# Swapping residues in an antibody Fv against glycine cleavage system H protein

The target is the glycine cleavage system H protein of Byssochlamys spectabilis.

Target sequence: MSSFVRAARPFASRVLSQTLPRSTCVPRFAPVRFPRGSVRSFSQSPFLQVKKYTESHEWVELDDKGVATIGISEYAANSLGDVVYVELPTPDLEVAANEPIGAVESVKSASDVLSPVSGRVIEANSVLDDSAKTINASPEGDGWIAKVEVSDASELDSLLDAQAYKDLVGEAEDH

Starting heavy (HC) and light (LC) chains, each numbered sequentially: VH: QVQLVETGGGLVQPGGSLRLSCEASEIFIGGDYMTWVRQAPGKGLEWVSLITLEGYSSLSDSLKGRFTVSRDNSKNTMNLEMNSLRAGDTAVYYCARLVRGKRRRIDVWGQGTTVTVSS VL: AIQLTQSPSSLSASVGDRVTITCQATHDIKSKLNWYQQKPGKAPKLLIYDASTLQTGVPSRFSGSGFGTTFTFTISSLQPEDIATYFCHQSRYRQFIFGPGTKVEIK

Here is the predicted structure of the unmutated complex.
């Protein structure tokens, strides 16, 4: 299976990146028996949250109040090695999609964290000031970096779902 | 023992362009962030830009679209391209090294290069 | 957005006096505050980082303290060569913001 990677391009103008495959959310509702039309009705669970990924290895998860939680993928965290410092976003920072919101630093390297969405930073994970290694222990959970009040939720439609992201990073699941 | 040297300053008319260069010697800058800071005559220090190890740049909001920062670690240099210059861009421009990590600080400053935007 | 203020904006003192400068942040920056000295016609020079740590080669008459939003810079015994403008600089957040500066002169 070929690894297809589209390099993020700098914007010549501040235009949202090319549309990527739209997000696909599969409801976790138990399959219902099907009418004539074997219409497989899947209903969204009120607790289902759809995680999306960027080609620069950030994840984002939008809640029902328009607040996106942002962090770096497990792949990015593993690639950095032991994280020693996190540069948290400025309070009330207005950010456009693909603009830097912070950085994650290891002993050997550092990586910018680019915002997957446009909006205003409303919270930064202050735990990371004292415990940067939380990024390594739980990069896609407790190691979240910022919460952003999203200005355009449609920007998530062009982001990668979990499967597309796994395909992007190649055989990360050992194949 | 001058570790950072800025060049490219001078007199330019409004709307003009200049390219500033910062060359490091006696220190390697490829392992740290680099920054431009400017100071208008009689004024305080104003952050211009940051460029990361990986080459991502952040610029102050008022300068986006007019200024571009880049680095070439093989030449141990950083550059600032300034376009559409205005009288308000008149300043001494310092390049500086920003130590990354928990104790982030600007530990090495160049001596500055003067940019004057005047008719 | 985060802002820094400094007080006083200027001061005059005699040689040997204790000089104190305050920097105030609009947001909690923990210990991530640095102090720079800029002598007339020269580039800035780092004196203190992480609120209280003296940079190598800086005389011990310079000191800093503070945490959160309020920080103090002190010259315990002012010397003639300390005529300069002193800037605070927050480094917790990416958008590096300098204080407006405090000009120190000798009477």
């Amino acid at each position: 299976m070929s690894s297809f990677v589209r390099a993020a391009r700098p914007f010549a103008s501040r235009v949202l990146s090319q549309t990527l495959p739209r997000s696909t959310c599969v409801p976790r509702f138990a399959p219902v028996r099907f009418p004539r039309g074997s219409v497989r009705s899947f209903s969204q669970s009120p607790f289902l949250q759809v995680k999306k990924y960027t080609e620069s290895h950030e994840w984002v998860e939008l809640d029902d109040k328009g607040v996106a939680t942002i962090g770096i993928s497990e792949y990015a965290a593993n690639s950095l090695g032991d994280v020693v410092y996190v540069e948290l976003p400025t309070p009330d920072l207005e950010v456009a999609a693909n603009e830097p919101i912070g950085a994650v630093e290891s002993v050997k390297s550092a990586s910018d964290v680019l915002s997957p969405v446009s909006g205003r930073v409303i919270e930064a994970n202050s735990v990371l000031d004292d415990s940067a290694k939380t990024i390594n222990a739980s990069p896609e959970g407790d190691g979240w970096i910022a919460k952003v009040e999203v200005s355009d939720a449609s920007e998530l439609d062009s982001l990668l779902d979990a499967q597309a992201y796994k395909d992007l990073v190649g055989e990360a699941e050992d194949h | 023992q001058v570790q950072l040297v800025e060049t490219g300053g001078g007199l330019v008319q409004p709307g003009g362009s200049l390219r500033l260069s910062c060359e490091a010697s006696e220190i390697f800058i490829g392992g740290d962030y680099m920054t431009w800071v400017r100071q208008a005559p009689g004024k305080g220090l104003e952050w211009v830009s940051l460029i990361t190890l990986e080459g991502y740049s952040s610029l102050s909001d008022s300068l986006k679209g007019r200024f571009t920062v880049s680095r070439d670690n093989s030449k141990n240099t950083m550059n600032l391209e300034m376009n559409s210059l205005r009288a308000g861009d008149t300043a001494v421009y310092y390049c500086a090294r920003l130590v990354r990590g928990k104790r982030r600080r600007i530990d090495v400053w160049g001596q500055g290069t003067t940019v004057t935007v005047s008719s | 957005a985060i802002q820094l203020t400094q007080s006083p904006s200027s001061l005059s003192a005699s040689v040997g006096d204790r000089v104190t400068i305050t920097c105030q942040a609009t947001h909690d920056i923990k210990s991530k505050l640095n102090w720079y000295q800029q002598k007339p016609g020269k580039a800035p020079k780092l004196l203190i980082y992480d609120a209280s740590t003296l940079q190598t080669g800086v005389p011990s008459r310079f000191s800093g303290s503070g945490f959160g939003t309020t920080f103090t810079f002190t010259i315990s015994s002012l010397q003639p060569e300390d005529i300069a403008t002193y800037f605070c600089h927050q480094s917790r957040y990416r958008q590096f913001i300098f204080g407006p500066g405090t000009k120190v002169e000798i009477k």

All structures here are predicted, and every outcome is computed from them rather than measured.

## 1. HC R104Y

HC R104Y underperforms the parent, our starting design, by a wide margin in silico. The arginine, in CDR-H3, lies against target E87 and forms salt bridges with E87 and E105. Tyrosine has no positive charge to offer these glutamates, which probably explains why the variant cannot be placed reliably on the target.

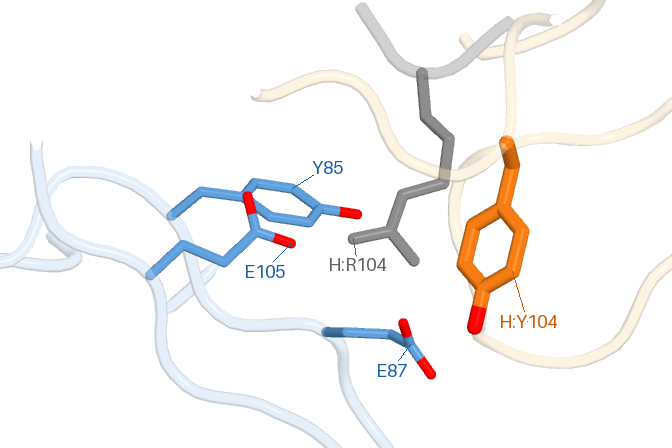
HC R104Y laid onto the parent's pose near target Y85, E87 and E105, with the old side chain gray, the new one orange and the target's residues blue. In every panel, a dashed line is a polar contact in that particular model; some don't hold up in repeat predictions, and the text doesn't count them.

## 2. HC Y56F, HC K102R and LC Q95F

These swaps come out about level with the parent in the prediction. In CDR-H2, HC F56 rests against target D112 and L114 just as the tyrosine does, and HC R102 preserves the lysine's contact with target Y85. LC Q95 only grazes target T90 and L93, whereas phenylalanine settles against L93. Elsewhere, framework residue HC K64 loses its salt bridge to target E99. The changes may be neutral or may cancel, and the parent stays.

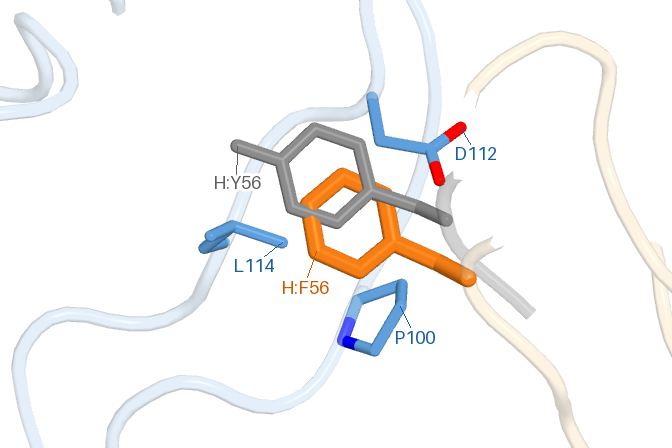
HC Y56F beside target P100, D112 and L114.

## 3. HC Y56P, HC S57A and LC R94G

This combination falls far behind in the prediction, leaving no dependable binding pose. In the parent, HC Y56 covers target D112 and L114, HC S57 brushes target P100, and LC R94, in CDR-L3, forms salt bridges with target E87 and D112. Glycine removes that charge pairing, while proline may distort CDR-H2. Either could account for the loss.

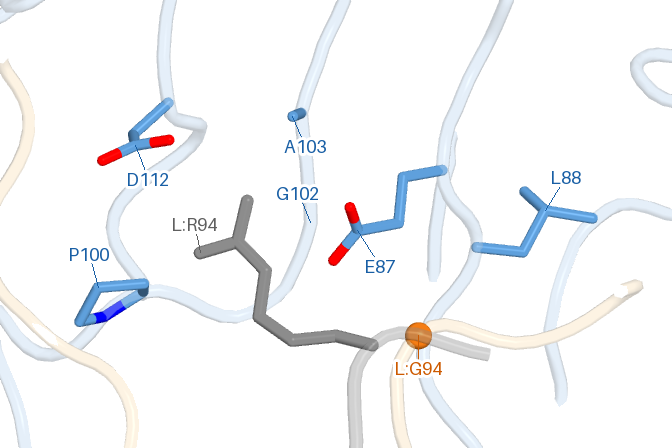
LC R94G near target E87, G102 and D112.

## 4. HC E54Q

HC E54Q outperforms the parent in silico. The CDR-H2 glutamate leans against target S111, whereas glutamine hydrogen-bonds to the backbone of target A110. An amide can donate a hydrogen bond, which a carboxylate cannot, and shedding a negative charge near target D112 plausibly helps too. The gain comes despite losing the salt bridge between HC K64 and target E99. This variant becomes the parent.

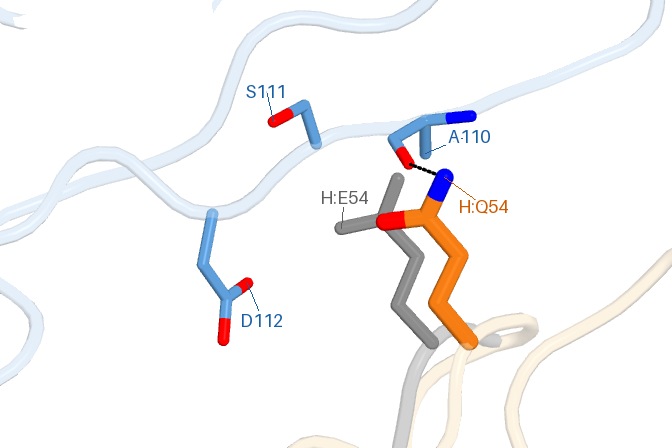
HC E54Q beside target A110, S111 and D112.

## 5. HC R100P

With HC R100P, the design comes out far behind in the prediction. This CDR-H3 arginine contacts target E105 and A110 and makes a salt bridge with E105. Proline lacks both its reach and its charge, and also constrains the loop. Any of these could explain why the modelled complex becomes uncertain.

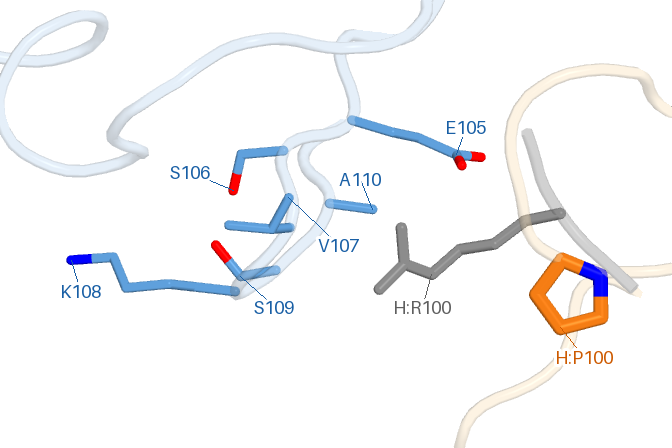
HC R100P beside the target stretch from E105 to A110.

## 6. HC S58A, HC R100K and LC R94K

The variant underperforms heavily in silico, with no trustworthy pose. HC S58 hardly reaches target P100, so suspicion falls on the arginines: HC R100 pairs with target E105, and LC R94 with target E87 and D112. Lysine keeps the charge but lacks the flat guanidinium group and its spread of hydrogen-bond donors. Charge alone may therefore be insufficient at one or both sites.

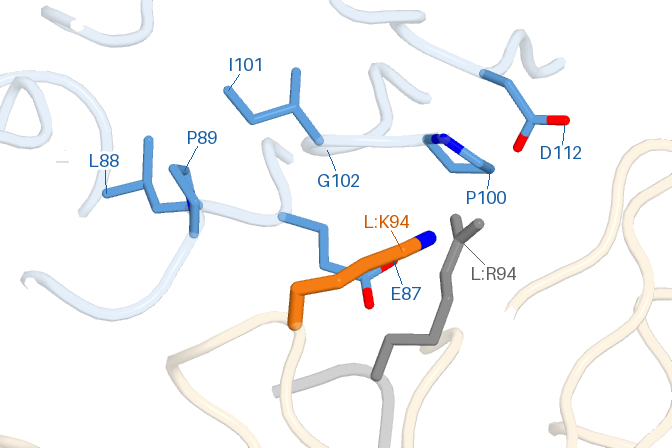
LC R94K near target E87, G102 and D112.

## 7. LC K30T, LC Y93R and LC R94S

Together these swaps land far behind the parent in the prediction, and the Fv's placement is unresolved. LC K30 has only a glancing contact with target D129. The CDR-L3 residues have more to lose: LC Y93 lies along target P89, T90 and P91, and LC R94 bridges to target E87 and D112. Removing both the ring and the salt bridges is the likely cause, though their shares cannot be separated.

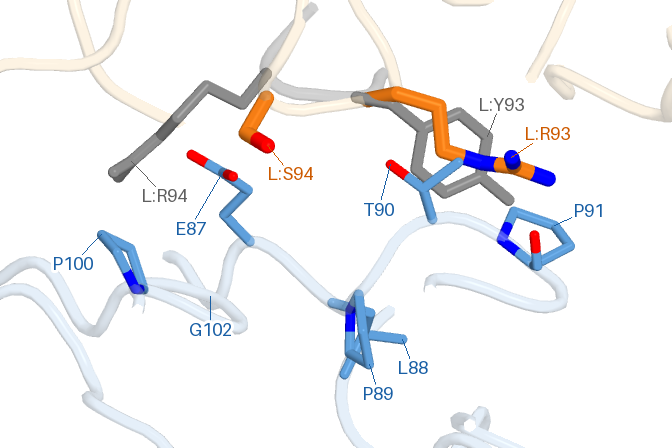
LC R94S and LC Y93R laid onto the parent's pose near target E87, P89, T90 and P91.

## 8. LC Y93L

LC Y93L underperforms badly in silico. The tyrosine spans target P89, T90 and P91, and with leucine no reliable complex emerges. Aromatic rings stack well against prolines, while leucine is smaller and branched. This single swap suggests that the target loop needs a broad, flat partner, and that hydrophobicity is not enough.

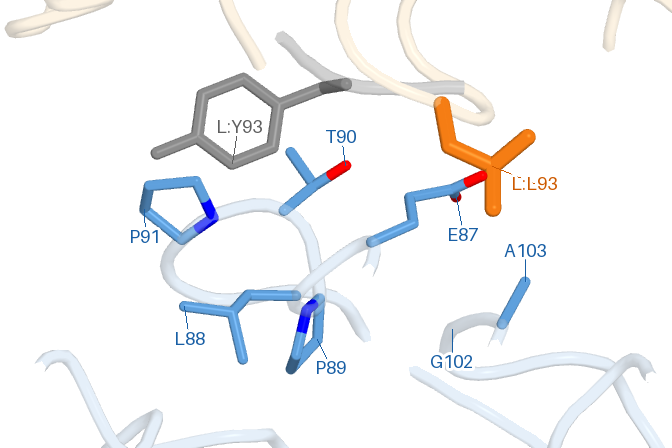
LC Y93L laid onto the parent's pose beside target P89, T90 and P91.

## 9. HC G101E

The prediction puts HC G101E far behind the parent. The glycine, in CDR-H3, hydrogen-bonds through its backbone to target E105. The variant has no credible pose to inspect, but it would bring a carboxylate close to that glutamate, so repulsion is a reasonable inference.

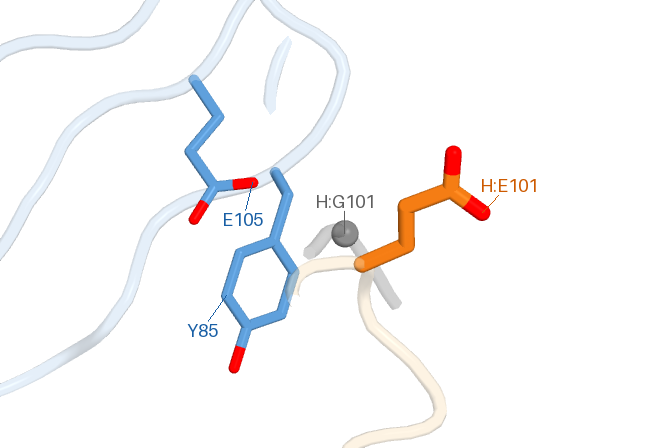
HC G101E near target Y85 and E105.

## 10. HC Y56E, LC H27D and LC R92V

This set underperforms the parent by a large margin in silico, and its docking is uncertain. In the parent, HC Y56 contacts target D112, LC H27 in CDR-L1 contacts target P91, and LC R92 forms a salt bridge with target D129. The swaps put an acid next to D112, replace the ring beside P91 with another acid, and delete the salt bridge. Each makes the binder more negative against an acidic surface, probably a shared liability.

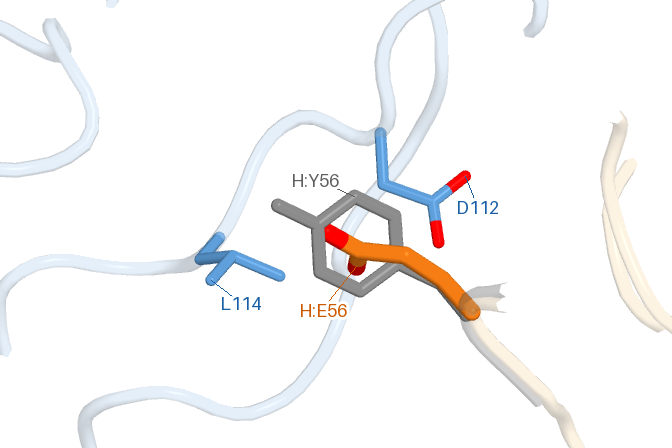
HC Y56E laid onto the parent's pose beside target D112 and L114.

## 11. HC Y56G, HC G101L and LC R92K

Here the variant comes out ahead in the prediction. Where HC G101 offers only a backbone hydrogen bond to target E105, leucine nestles against target V84, Y85 and E105. LC K92 preserves the salt bridge to target D129. HC G56 gives up most of the tyrosine's contact with target D112, and HC R100 sits less closely against E105.

The new hydrophobic contact is an appealing explanation, although no trial isolates it. Since leucine fits at HC 101, glutamate's trouble there is more likely charge than size. All three swaps pass into the new parent.

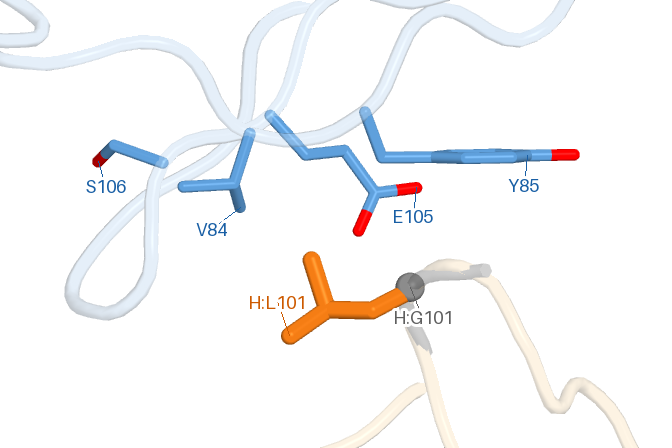
HC G101L beside target V84, Y85 and E105.

## 12. HC S57I, HC R100T and LC Y93L

These swaps leave the design far behind in the prediction. HC R100 has a salt bridge to target E105 and hydrogen bonds to the backbone of target S106 and V107, while threonine merely skims E105. LC L93 retains target T90 but loses the tyrosine's contacts with P89 and P91. HC I57, like the serine, remains peripheral near target P100.

The pose also shifts. HC Y33 loses its hydrogen bond to target E105, HC R104 loses its salt bridge to the same residue, and LC H27 leaves target P91. New contacts, including HC L101 with target A103 and HC Q54 with the target D112 backbone, evidently do not compensate.

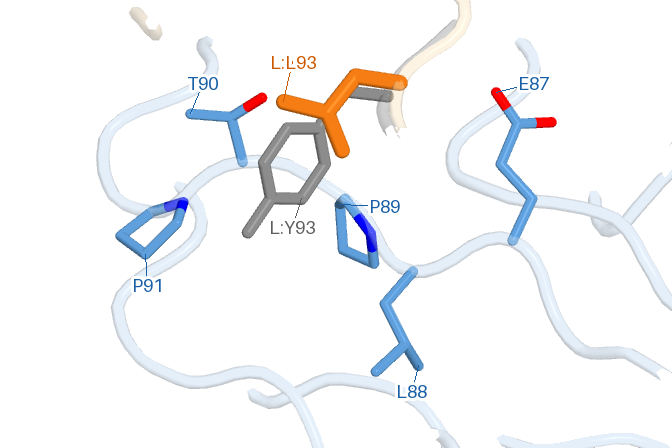
LC Y93L beside target P89, T90 and P91.

## 13. HC D32E

HC D32E outperforms the parent in silico and is carried forward. Neither the aspartate nor the longer glutamate at this CDR-H1 position makes a consistent contact with the target, so the contacts do not explain the gain.

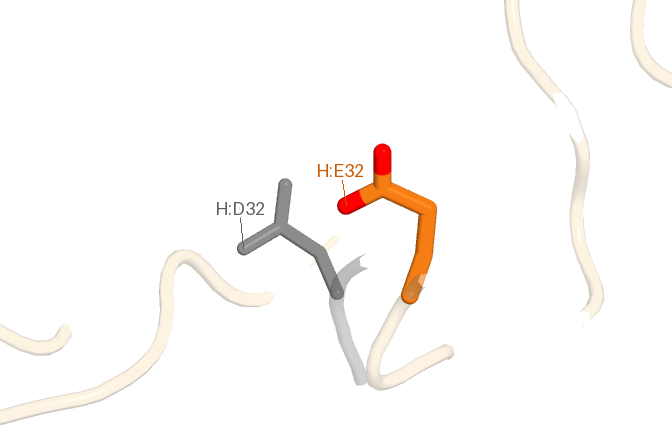
HC D32E, with no target residue close enough to be drawn.

## 14. HC Y33M, HC S58M and LC Y93R

In silico, this trio underperforms severely and yields no dependable pose. In the parent, HC Y33 hydrogen-bonds to target E105 and touches target A110, HC S58 brushes target P100, and LC Y93 covers target P89 to P91. Methionine cannot reproduce the hydroxyl's hydrogen bond, and arginine may suit the prolines poorly. The result agrees with the other losses of LC Y93, so it says little about HC Y33 alone.

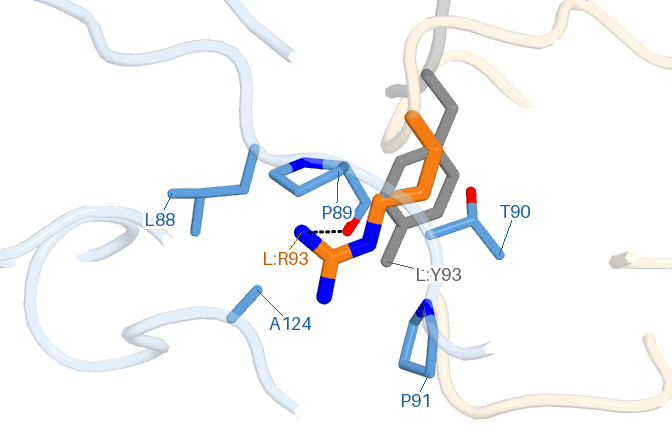
LC Y93R near target P89, T90 and P91.

## 15. HC Q54I, HC R100K and LC R94T

The variant comes out a long way behind in the prediction, with its position on the target in doubt. Isoleucine cannot make the side-chain hydrogen bond that HC Q54 offers the target A110 backbone. Lysine may not match HC R100 in engaging target E105, S106 and V107 at once. Threonine forfeits the salt bridges from LC R94 to target E87 and D112. No single swap can be blamed.

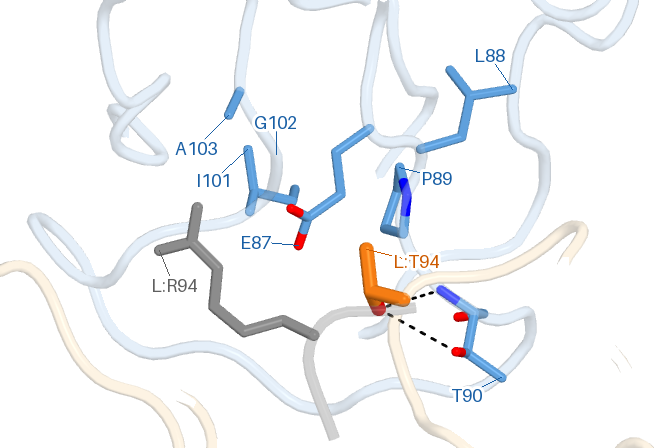
LC R94T near target E87, T90 and G102.

## 16. HC G56N, LC T53N and LC F96L

This combination comes out ahead of the parent in the prediction and is kept. HC G56 scarcely reaches target D112, whereas asparagine hydrogen-bonds to it and contacts target L114. Nearby, HC T52 gains a hydrogen bond to D112 and HC Q54 meets target S111. HC Y33 loses its hold on target E105, and HC L53 leaves target A110.

Neither LC position contacts the target consistently, before or after. A neutral donor beside D112 is thus the most visible explanation, but indirect LC effects remain possible.

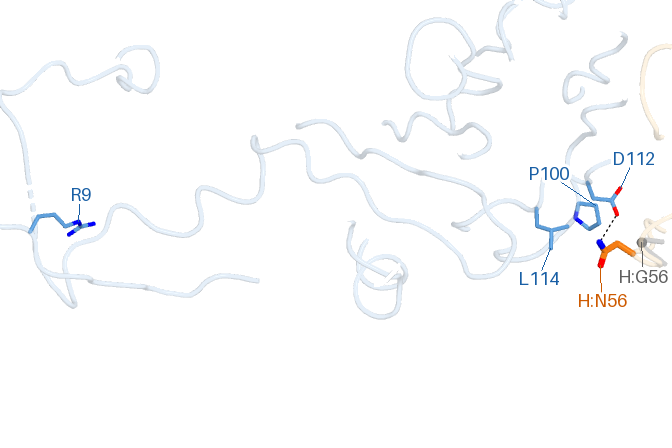
HC G56N near target P100, D112 and L114.

## The resulting design and what the target favors

The trial 16 variant is the best overall, far ahead of the start in the prediction and with a confidently modelled interface. Relative to the start, it carries HC D32E, E54Q, Y56N and G101L, and LC T53N, R92K and F96L.

Final sequences: VH: QVQLVETGGGLVQPGGSLRLSCEASEIFIGGEYMTWVRQAPGKGLEWVSLITLQGNSSLSDSLKGRFTVSRDNSKNTMNLEMNSLRAGDTAVYYCARLVRLKRRRIDVWGQGTTVTVSS VL: AIQLTQSPSSLSASVGDRVTITCQATHDIKSKLNWYQQKPGKAPKLLIYDASNLQTGVPSRFSGSGFGTTFTFTISSLQPEDIATYFCHQSKYRQLIFGPGTKVEIK

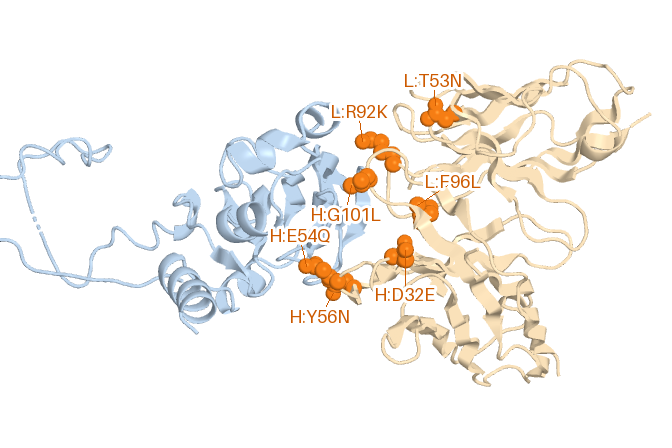
The whole final complex, with the target pale blue, the binder pale orange and the side chains that differ from the start as orange spheres.

The predictions favor positive charge facing the target's glutamates. HC R100 engages target E105 and the backbone beyond it, HC R104 pairs with E87 and E105, and LC R94 pairs with E87. Arginine is the favored choice at all three, though LC R94 is only ever changed alongside other residues. Opposite target D129, LC 92 accepts lysine or arginine.

The predictions also favor tyrosine at LC 93 along the target's P89 to P91 loop, and the best design places leucine at HC 101 against target V84. Around target S111 and D112, neutral hydrogen-bonding side chains do well: HC T52, Q54 and N56. The changes to avoid are replacing the central arginines, even with lysine, removing the ring at LC 93, and placing acids beside target E105 or D112.